Designing a minibinder against a Bacillales nucleotidyl transferase domain protein

A site built mostly from β-strands poses a mixed chemical problem. Its backbone and charged side chains need polar partners to replace the water they lose, while its aromatic rings are best covered by nonpolar atoms. Such a site, on a polymerase nucleotidyl transferase domain-containing protein from Bacillales, was the target for a 76-residue minibinder.

Target sequence, possibly one domain of the protein: MEIKQKVNLLLENFKEWSGQQPTIKGVAVVGSFARGDFHLNSDVDLTIISIDKDLTLESIKNDFHFGHIESSTIEQWGILTSLRIFYDNGLEVEYGVVTDRWVKEPLDEGTKNVVKNGFKIITEKEDIFSSVTMFLNKL

Starting binder: DIPVDIKYDVEKDEDGNYILTIEMDGEKVVEIHTKSSKVEEFAEKITKKLKGKKPKKAEKILKKAVKRFLRRVKKQ

Here is the predicted structure of the unmutated complex.
């Protein structure tokens, strides 16, 4: 199965699953899969707005059953906590979990730089990404 | 600017999985769960490479090295 088909399956399953999680307020694809210029070995980058980052990370690892996890890492880079999973089907996914401060106005320069380089909403509750959408429309 | 203080710890759980933790300046920045016993060699090599680096550069190097390590382990 080609990488694009695997990614589409991941995003469809994650959209359905994440929409049912009360702690998850929004999910977007960023990076090369949002731009469409991905390579064979590109990772899938997700930004996940959560009201409880630790619970969200545990739920993705233990309750979101996309596939067999071959290995995983947790990485902490400022306000972002990233769960990187290598699935045995060859996909590498970065689940980047942040709080709603990521979208709080005025938008942080880090947020602006990320969304300028590719941004596609997967799940959105209560217009959580409205500040980002307004920023991108004014470019 | 002060070079990063980097430490690591490797544990083996009851199922034979290795858990590597890496701290930079007293904060845990990476936690790797893998079945590969090569993770301790990786930890030793990466902490030596990061010695004397400033925090932002160390973060970039570490992030790339972790991704490369896990992709190499997966191929074997």
């Amino acid at each position: 199965m080609e990488i694009k088909q695997k990614v589409n399956l991941l995003l469809e399953n994650f959209k359905e699953w994440s929409g049912q999680q009360p702690t998850i307020k929004g999910v977007a694809v960023v990076g090369s899969f949002a731009r469409g210029d991905f390579h064979l070995n590109s990772d899938v980058d997700l930004t996940i707005i959560s009201i409880d980052k630790d619970l969200t990370l545990e739920s993705i690892k233990n309750d979101f059953h996309f596939g067999h996890i071959e290995s995983s890492t947790i990485e902490q880079w400022g306000i972002l906590t990233s769960l990187r999973i290598f699935y045995d089907n060859g996909l590498e996914v970065e689940y980047g979990v942040v709080t709603d401060r990521w979208v709080k106005e005025p938008l942080d320069e880090g947020t602006k730089n990320v969304v300028k380089n590719g941004f596609k909403i997967i799940t959105e509750k209560e217009d959580i990404f409205s500040s980002v959408t307004m920023f991108l429309n004014k470019l | 600017d002060i070079p990063v203080d980097i430490k690591y710890d490797v544990e083996k759980d009851e199922d034979g999985n290795y858990i590597l933790t890496i701290e930079m300046d007293g904060e845990k920045v990476v936690e790797i769960h893998t079945k590969s016993s090569k993770v301790e060699e990786f930890a030793e090599k990466i902490t030596k490479k990061l010695k004397g680096k400033k925090p932002k550069k160390a973060e970039k190097i570490l992030k790339k090295a972790v991704k490369r390590f896990l992709r190499r382990v997966k191929k074997q």

Nothing was measured experimentally: all structures were predicted, and each effect was judged by a computed score. At each step, a script made substitutions in the parent sequence, meaning the best design up to that point.

Step 1, E59D+R71N, was inferior to the starting binder by the score. Both substitutions lay in helix 2, one shortening an acidic side chain and the other removing a positive charge. Neither sequence could be placed reliably on the target, so contacts offered no explanation. The starting binder remained the parent sequence.

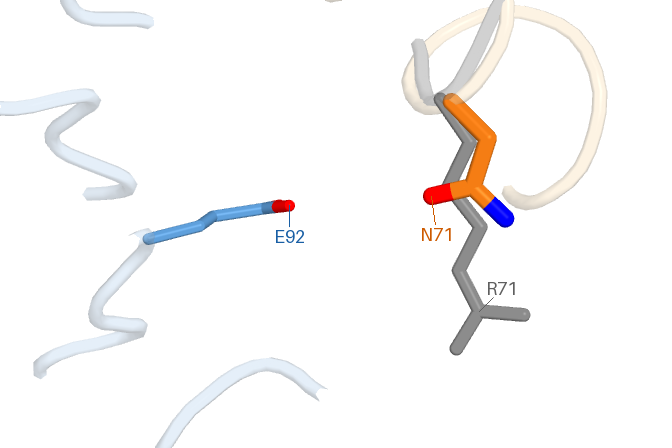
R71N near target E92, with the old binder laid onto the new pose, the old side chain in gray, the new one in orange and the target in blue. Throughout, dashed lines are the polar contacts of just the one model drawn; the discussion ignores those that don't recur across predictions.

In step 2, N17W+L70V was predicted to improve binding. The binder now took up a defined position, with W17 on strand 2 lying against target E70, and V70 on helix 2 against target F86. A broad indole ring and a compact aliphatic group could each have helped bury surface, but their contributions were not separated. Both were carried forward.

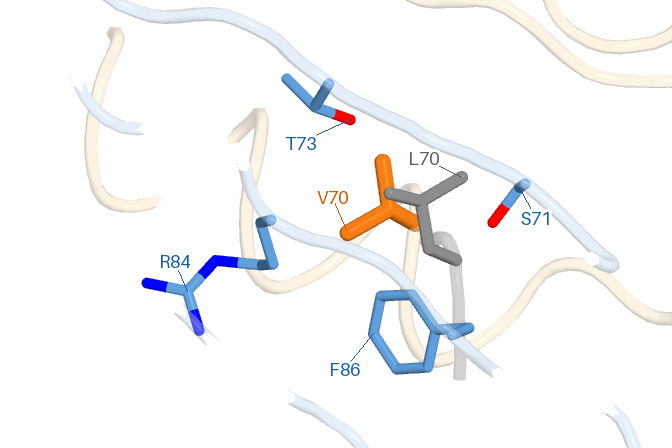
L70V with target S71, T73, R84 and F86.

Step 3 introduced K63Q+K74R in helix 2 and gave a predicted gain. Binder residue 63 rested on target W77 both before and after. Binder K74 had lacked a consistent partner, whereas R74 formed a salt bridge with target E70, lay against target F86 and G90, and hydrogen-bonded to the backbone of target Y87 and G90. Arginine's flat guanidinium group can donate hydrogen bonds in several directions, which plausibly suited this spot, although Q63 may also have contributed. The pair entered the parent sequence.

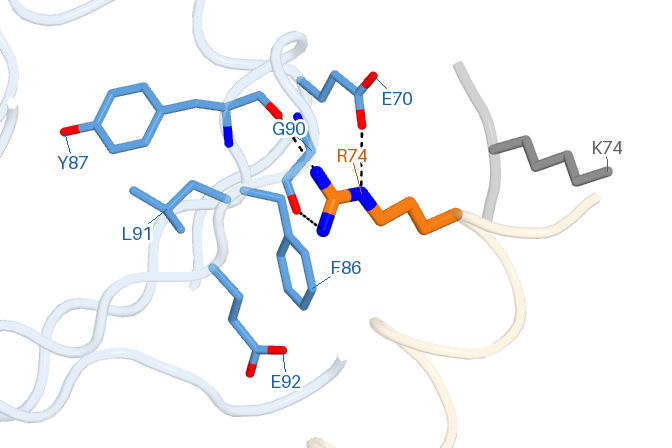
K74R among target E70, F86, Y87 and G90.

Step 4, E31D+E59Q, left predicted binding essentially unchanged. On binder strand 3, D31 kept the main-chain hydrogen bond to target I74, an interaction that needs no particular side chain. Binder Q59 still leaned on target W77, suggesting that a negative charge was dispensable there. Elsewhere, binder K67 gained contact with target R84 and binder R71 with target E92, without net benefit. The substitutions were not kept.

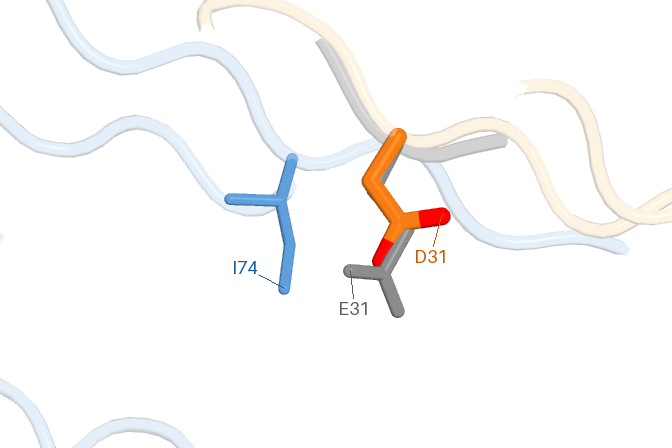
E31D beside target I74.

With K28Y+R74K, step 5 was predicted to bind far worse, and the complex lost its defined arrangement. Binder K28 on strand 3 had only grazed target Q76, while R74 had held the network around target E70 and F86. Lysine preserves the charge but not arginine's hydrogen-bonding geometry, making R74K a reasonable suspect. However, the step 2 design had docked with K74, so the new tyrosine could not be cleared.

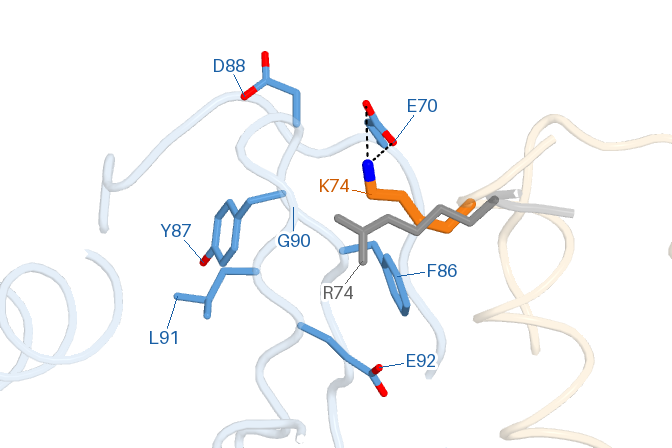
R74K with target E70, F86, Y87 and G90.

Step 6 tested E59D alone and produced a large predicted loss. Binder E59 had lain against target W77, and with aspartate no dependable placement emerged. The charge was the same, but the side chain was one methylene shorter. Since glutamine had been tolerated in step 4, reach seemed to matter more than charge, though aspartate's weaker preference for helices could also have played a part.

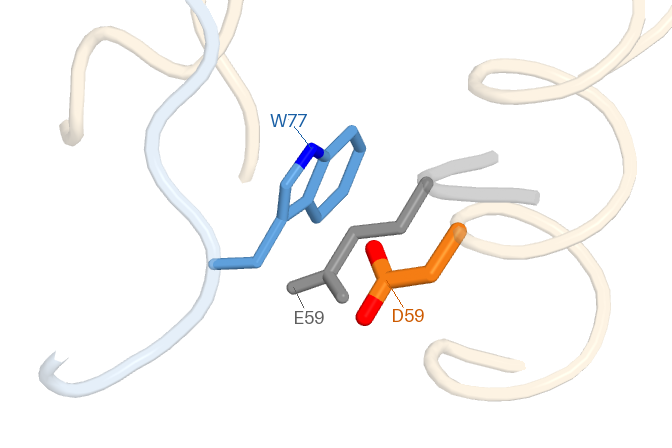
E59D next to target W77.

In step 7, V29I+I32L on strand 3 was far inferior by the score. In the parent sequence, V29 had paired its backbone with target Q76 and touched target W77, while I32 sat on target T73. The variant's position was uncertain. Both substitutions preserved hydrophobic character, so side-chain size or branching probably mattered at one or both sites.

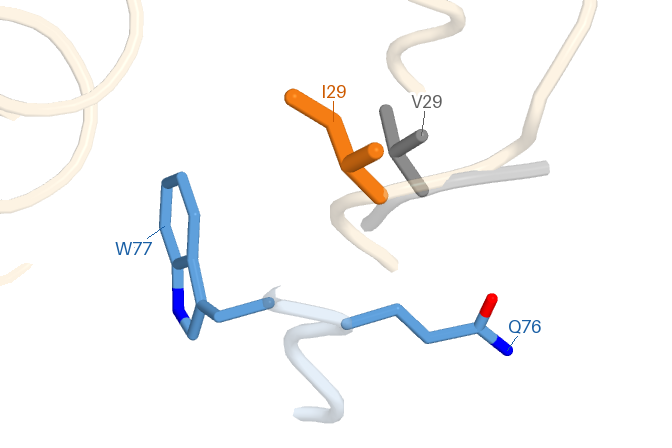
V29I with target Q76 and W77.

Step 8, Q63D+V66S, was predicted to impair binding severely. These helix 2 residues had faced the target, Q63 against its W77 and V66 just brushing its T73 and E75. No trustworthy complex was obtained afterward. Two short polar side chains may have covered that surface poorly or weakened the helix, and neither could be blamed individually.

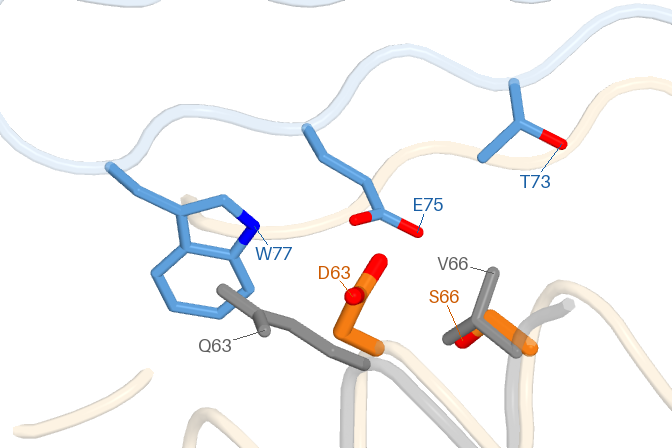
Q63D+V66S with target T73, E75 and W77.

Q63K+R71K, in step 9, gave a predicted loss. Binder residue 63 stayed on target W77. Binder R71 had formed salt bridges with target D43 and E92 and touched target F86, despite lying near the positive target R84. K71 retained only the bridge to E92. Lysine's single amino group was perhaps less able to span the acids, but the simultaneous reversion at binder position 63 left the cause unsettled.

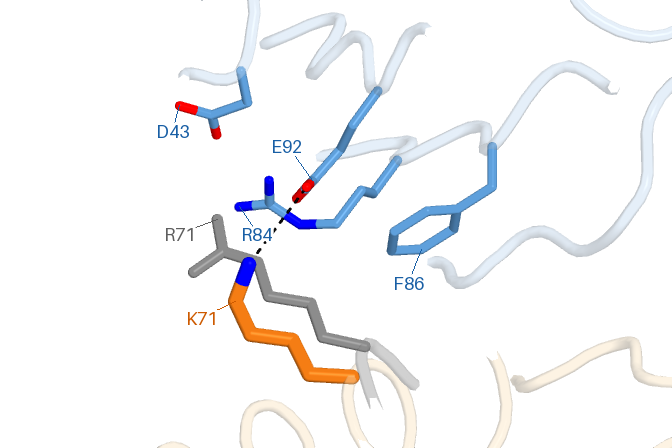
R71K among target D43, R84, F86 and E92.

Step 10, V29A+V70A, was predicted to bind much worse. The valines, on strand 3 and helix 2, had contacted the aromatic rings of target W77 and F86, respectively. With both trimmed to alanine, the binder had no settled position, possibly because too little nonpolar surface remained to meet those rings.

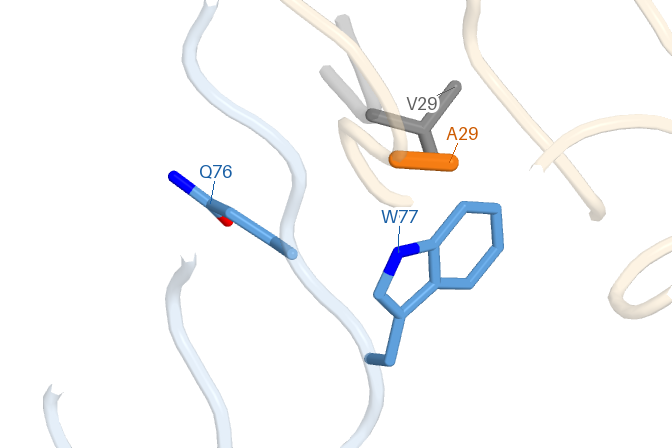
V29A beside target Q76 and W77.

In step 11, I32K+H33G brought a large predicted loss. Binder I32 had covered target T73, and H33 had shared a backbone hydrogen bond with target S72. The variant could not be docked with confidence. Lysine put a charge at a packing position and glycine added flexibility, either of which might have disturbed the pairing of strand 3 with the target.

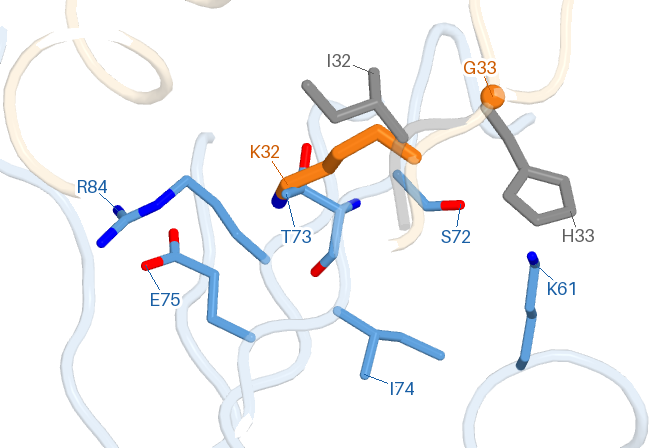
I32K+H33G laid onto the earlier design's pose, near target S72, T73 and I74.

Step 12, V30P+E31A, was also far inferior by the score. Binder V30 had made only glancing contact with target T73, I74, E75 and W77, while E31 had bonded to target I74 through the backbone. No reliable arrangement survived. Proline lacks an amide hydrogen and fits regular strands poorly, so distortion of strand 3 was a likely cause, although the alanine's effect was not isolated.

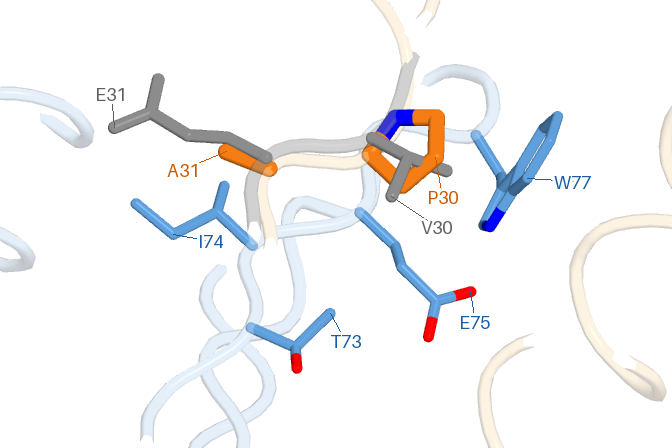
V30P+E31A laid onto the earlier design's pose, with target T73, I74, E75 and W77.

The single substitution of step 13, K67R in helix 2, was predicted to impair binding. Both side chains placed a positive charge close to target R84. The bulkier guanidinium may have been harder to accommodate beside another arginine, but the contacts themselves showed no difference that explained the result.

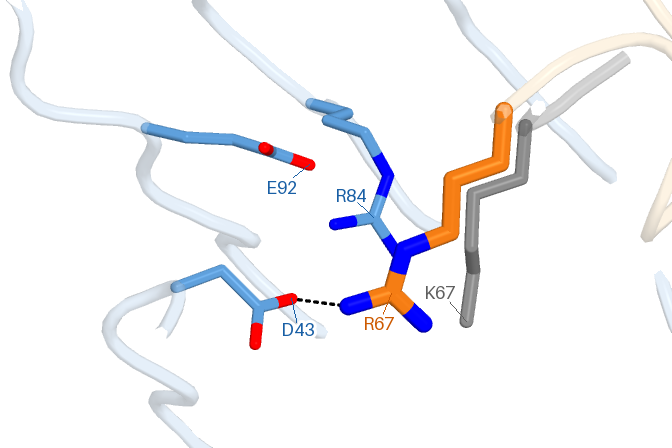
K67R near target D43, R84 and E92.

Step 14, E27Q, made no appreciable difference by the score. This strand 3 residue had no persistent contact with the target as either acid or amide, consistent with its charge mattering little to the interface. The parent sequence was still the one from step 3.

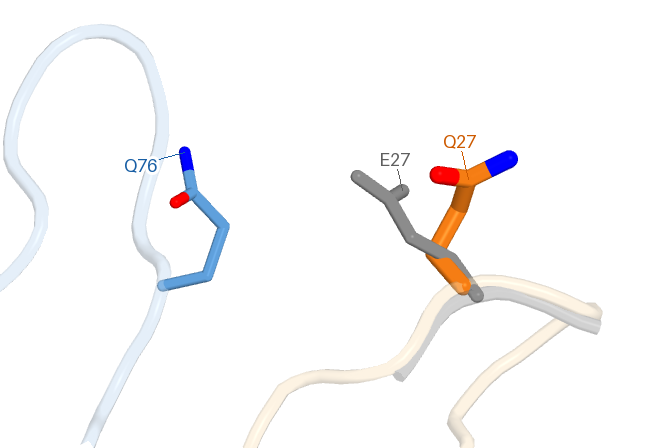
E27Q with target Q76.

In step 15, H33D+E59L was predicted to bind far worse. The parent's backbone bond from H33 to target S72, and its contact from E59 to target W77, gave way to an ill-defined complex. Aspartate is a poor strand former, and leucine branches earlier than glutamate or glutamine and lacks their polar tip. Either change could have been responsible.

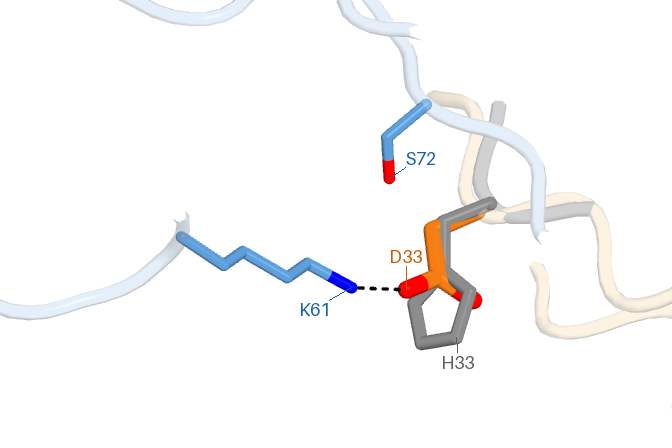
H33D near target K61 and S72.

Step 16, V70M, produced a large predicted gain. Valine had touched only target F86, whereas methionine kept that contact and also reached target S71, S72 and T73. Its long, flexible side chain apparently filled the space between the aromatic ring and the target strand paired with the binder. Binder V66 also settled onto target T73, while binder R71 lost its contact with target F86. Made alone, this substitution could be credited with the gain, and it joined the parent sequence.

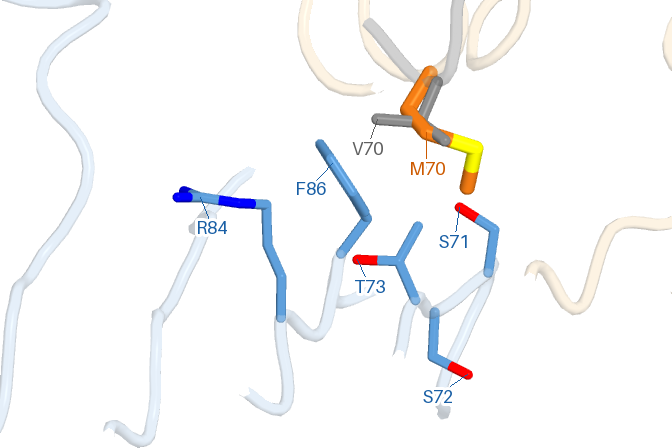
V70M with target S71, S72, T73, R84 and F86.

Step 17, H33F+K67R, was inferior to the new parent sequence by the score. Binder F33 preserved the backbone bond to target S72 and added contact with target I74. Binder R67 remained near the like-charged target R84, and binder R71 lost its salt bridge to target D43. Because K67R alone had been unfavorable in step 13, it was the likelier cause, leaving the value of F33 unknown.

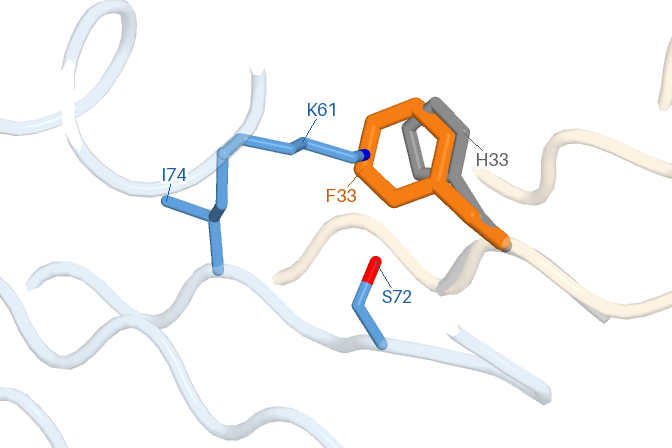
H33F with target K61, S72 and I74.

In step 18, E14K was level with the parent sequence by the score. The charge reversal fell in a binder loop where neither side chain engaged the target consistently, which probably explained the indifference. It was not retained.

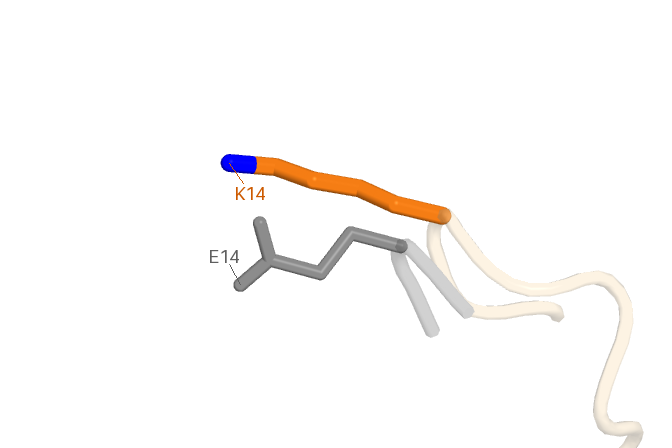
E14K, with no target residue close enough to be drawn.

The best design was therefore that of step 16. It differed from the start by N17W+K63Q+L70M+K74R, had a confidently modelled interface and was predicted to bind far better.

Final binder: DIPVDIKYDVEKDEDGWYILTIEMDGEKVVEIHTKSSKVEEFAEKITKKLKGKKPKKAEKILQKAVKRFMRRVRKQ

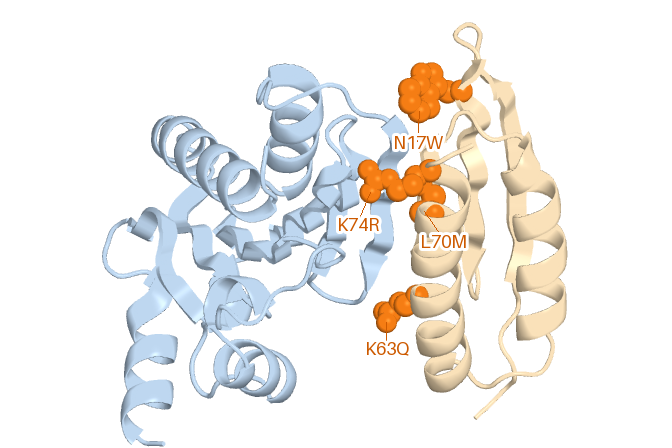
The whole final complex, with the target in pale blue, the binder in pale orange and side chains that differ from the start as orange spheres.

Overall, the predictions favored a binder that paired one strand with the target and laid a helix alongside. Binder V29, E31 and H33 made backbone bonds to target Q76, I74 and S72, respectively, and I32 covered target T73. Target W77 was surrounded by binder M24, V29, E59 and Q63, with position 59 apparently needing the length of glutamate or glutamine. On the helix, the clearest preference was for a long, flexible nonpolar side chain at position 70, with V66 packing nearby. Arginine seemed best suited to binder position 71, between target D43 and E92, and to position 74, where it met the target backbone and target E70, a residue also touched by binder W17.

The predictions argued against aspartate at binder position 59 and arginine at 67, opposite target R84. Less certainly, since the evidence came from paired substitutions, they also disfavored proline, glycine or aspartate replacing V30 or H33 as tried here, reshaping or shrinking the nonpolar contact residues, and exchanging either interface arginine for lysine.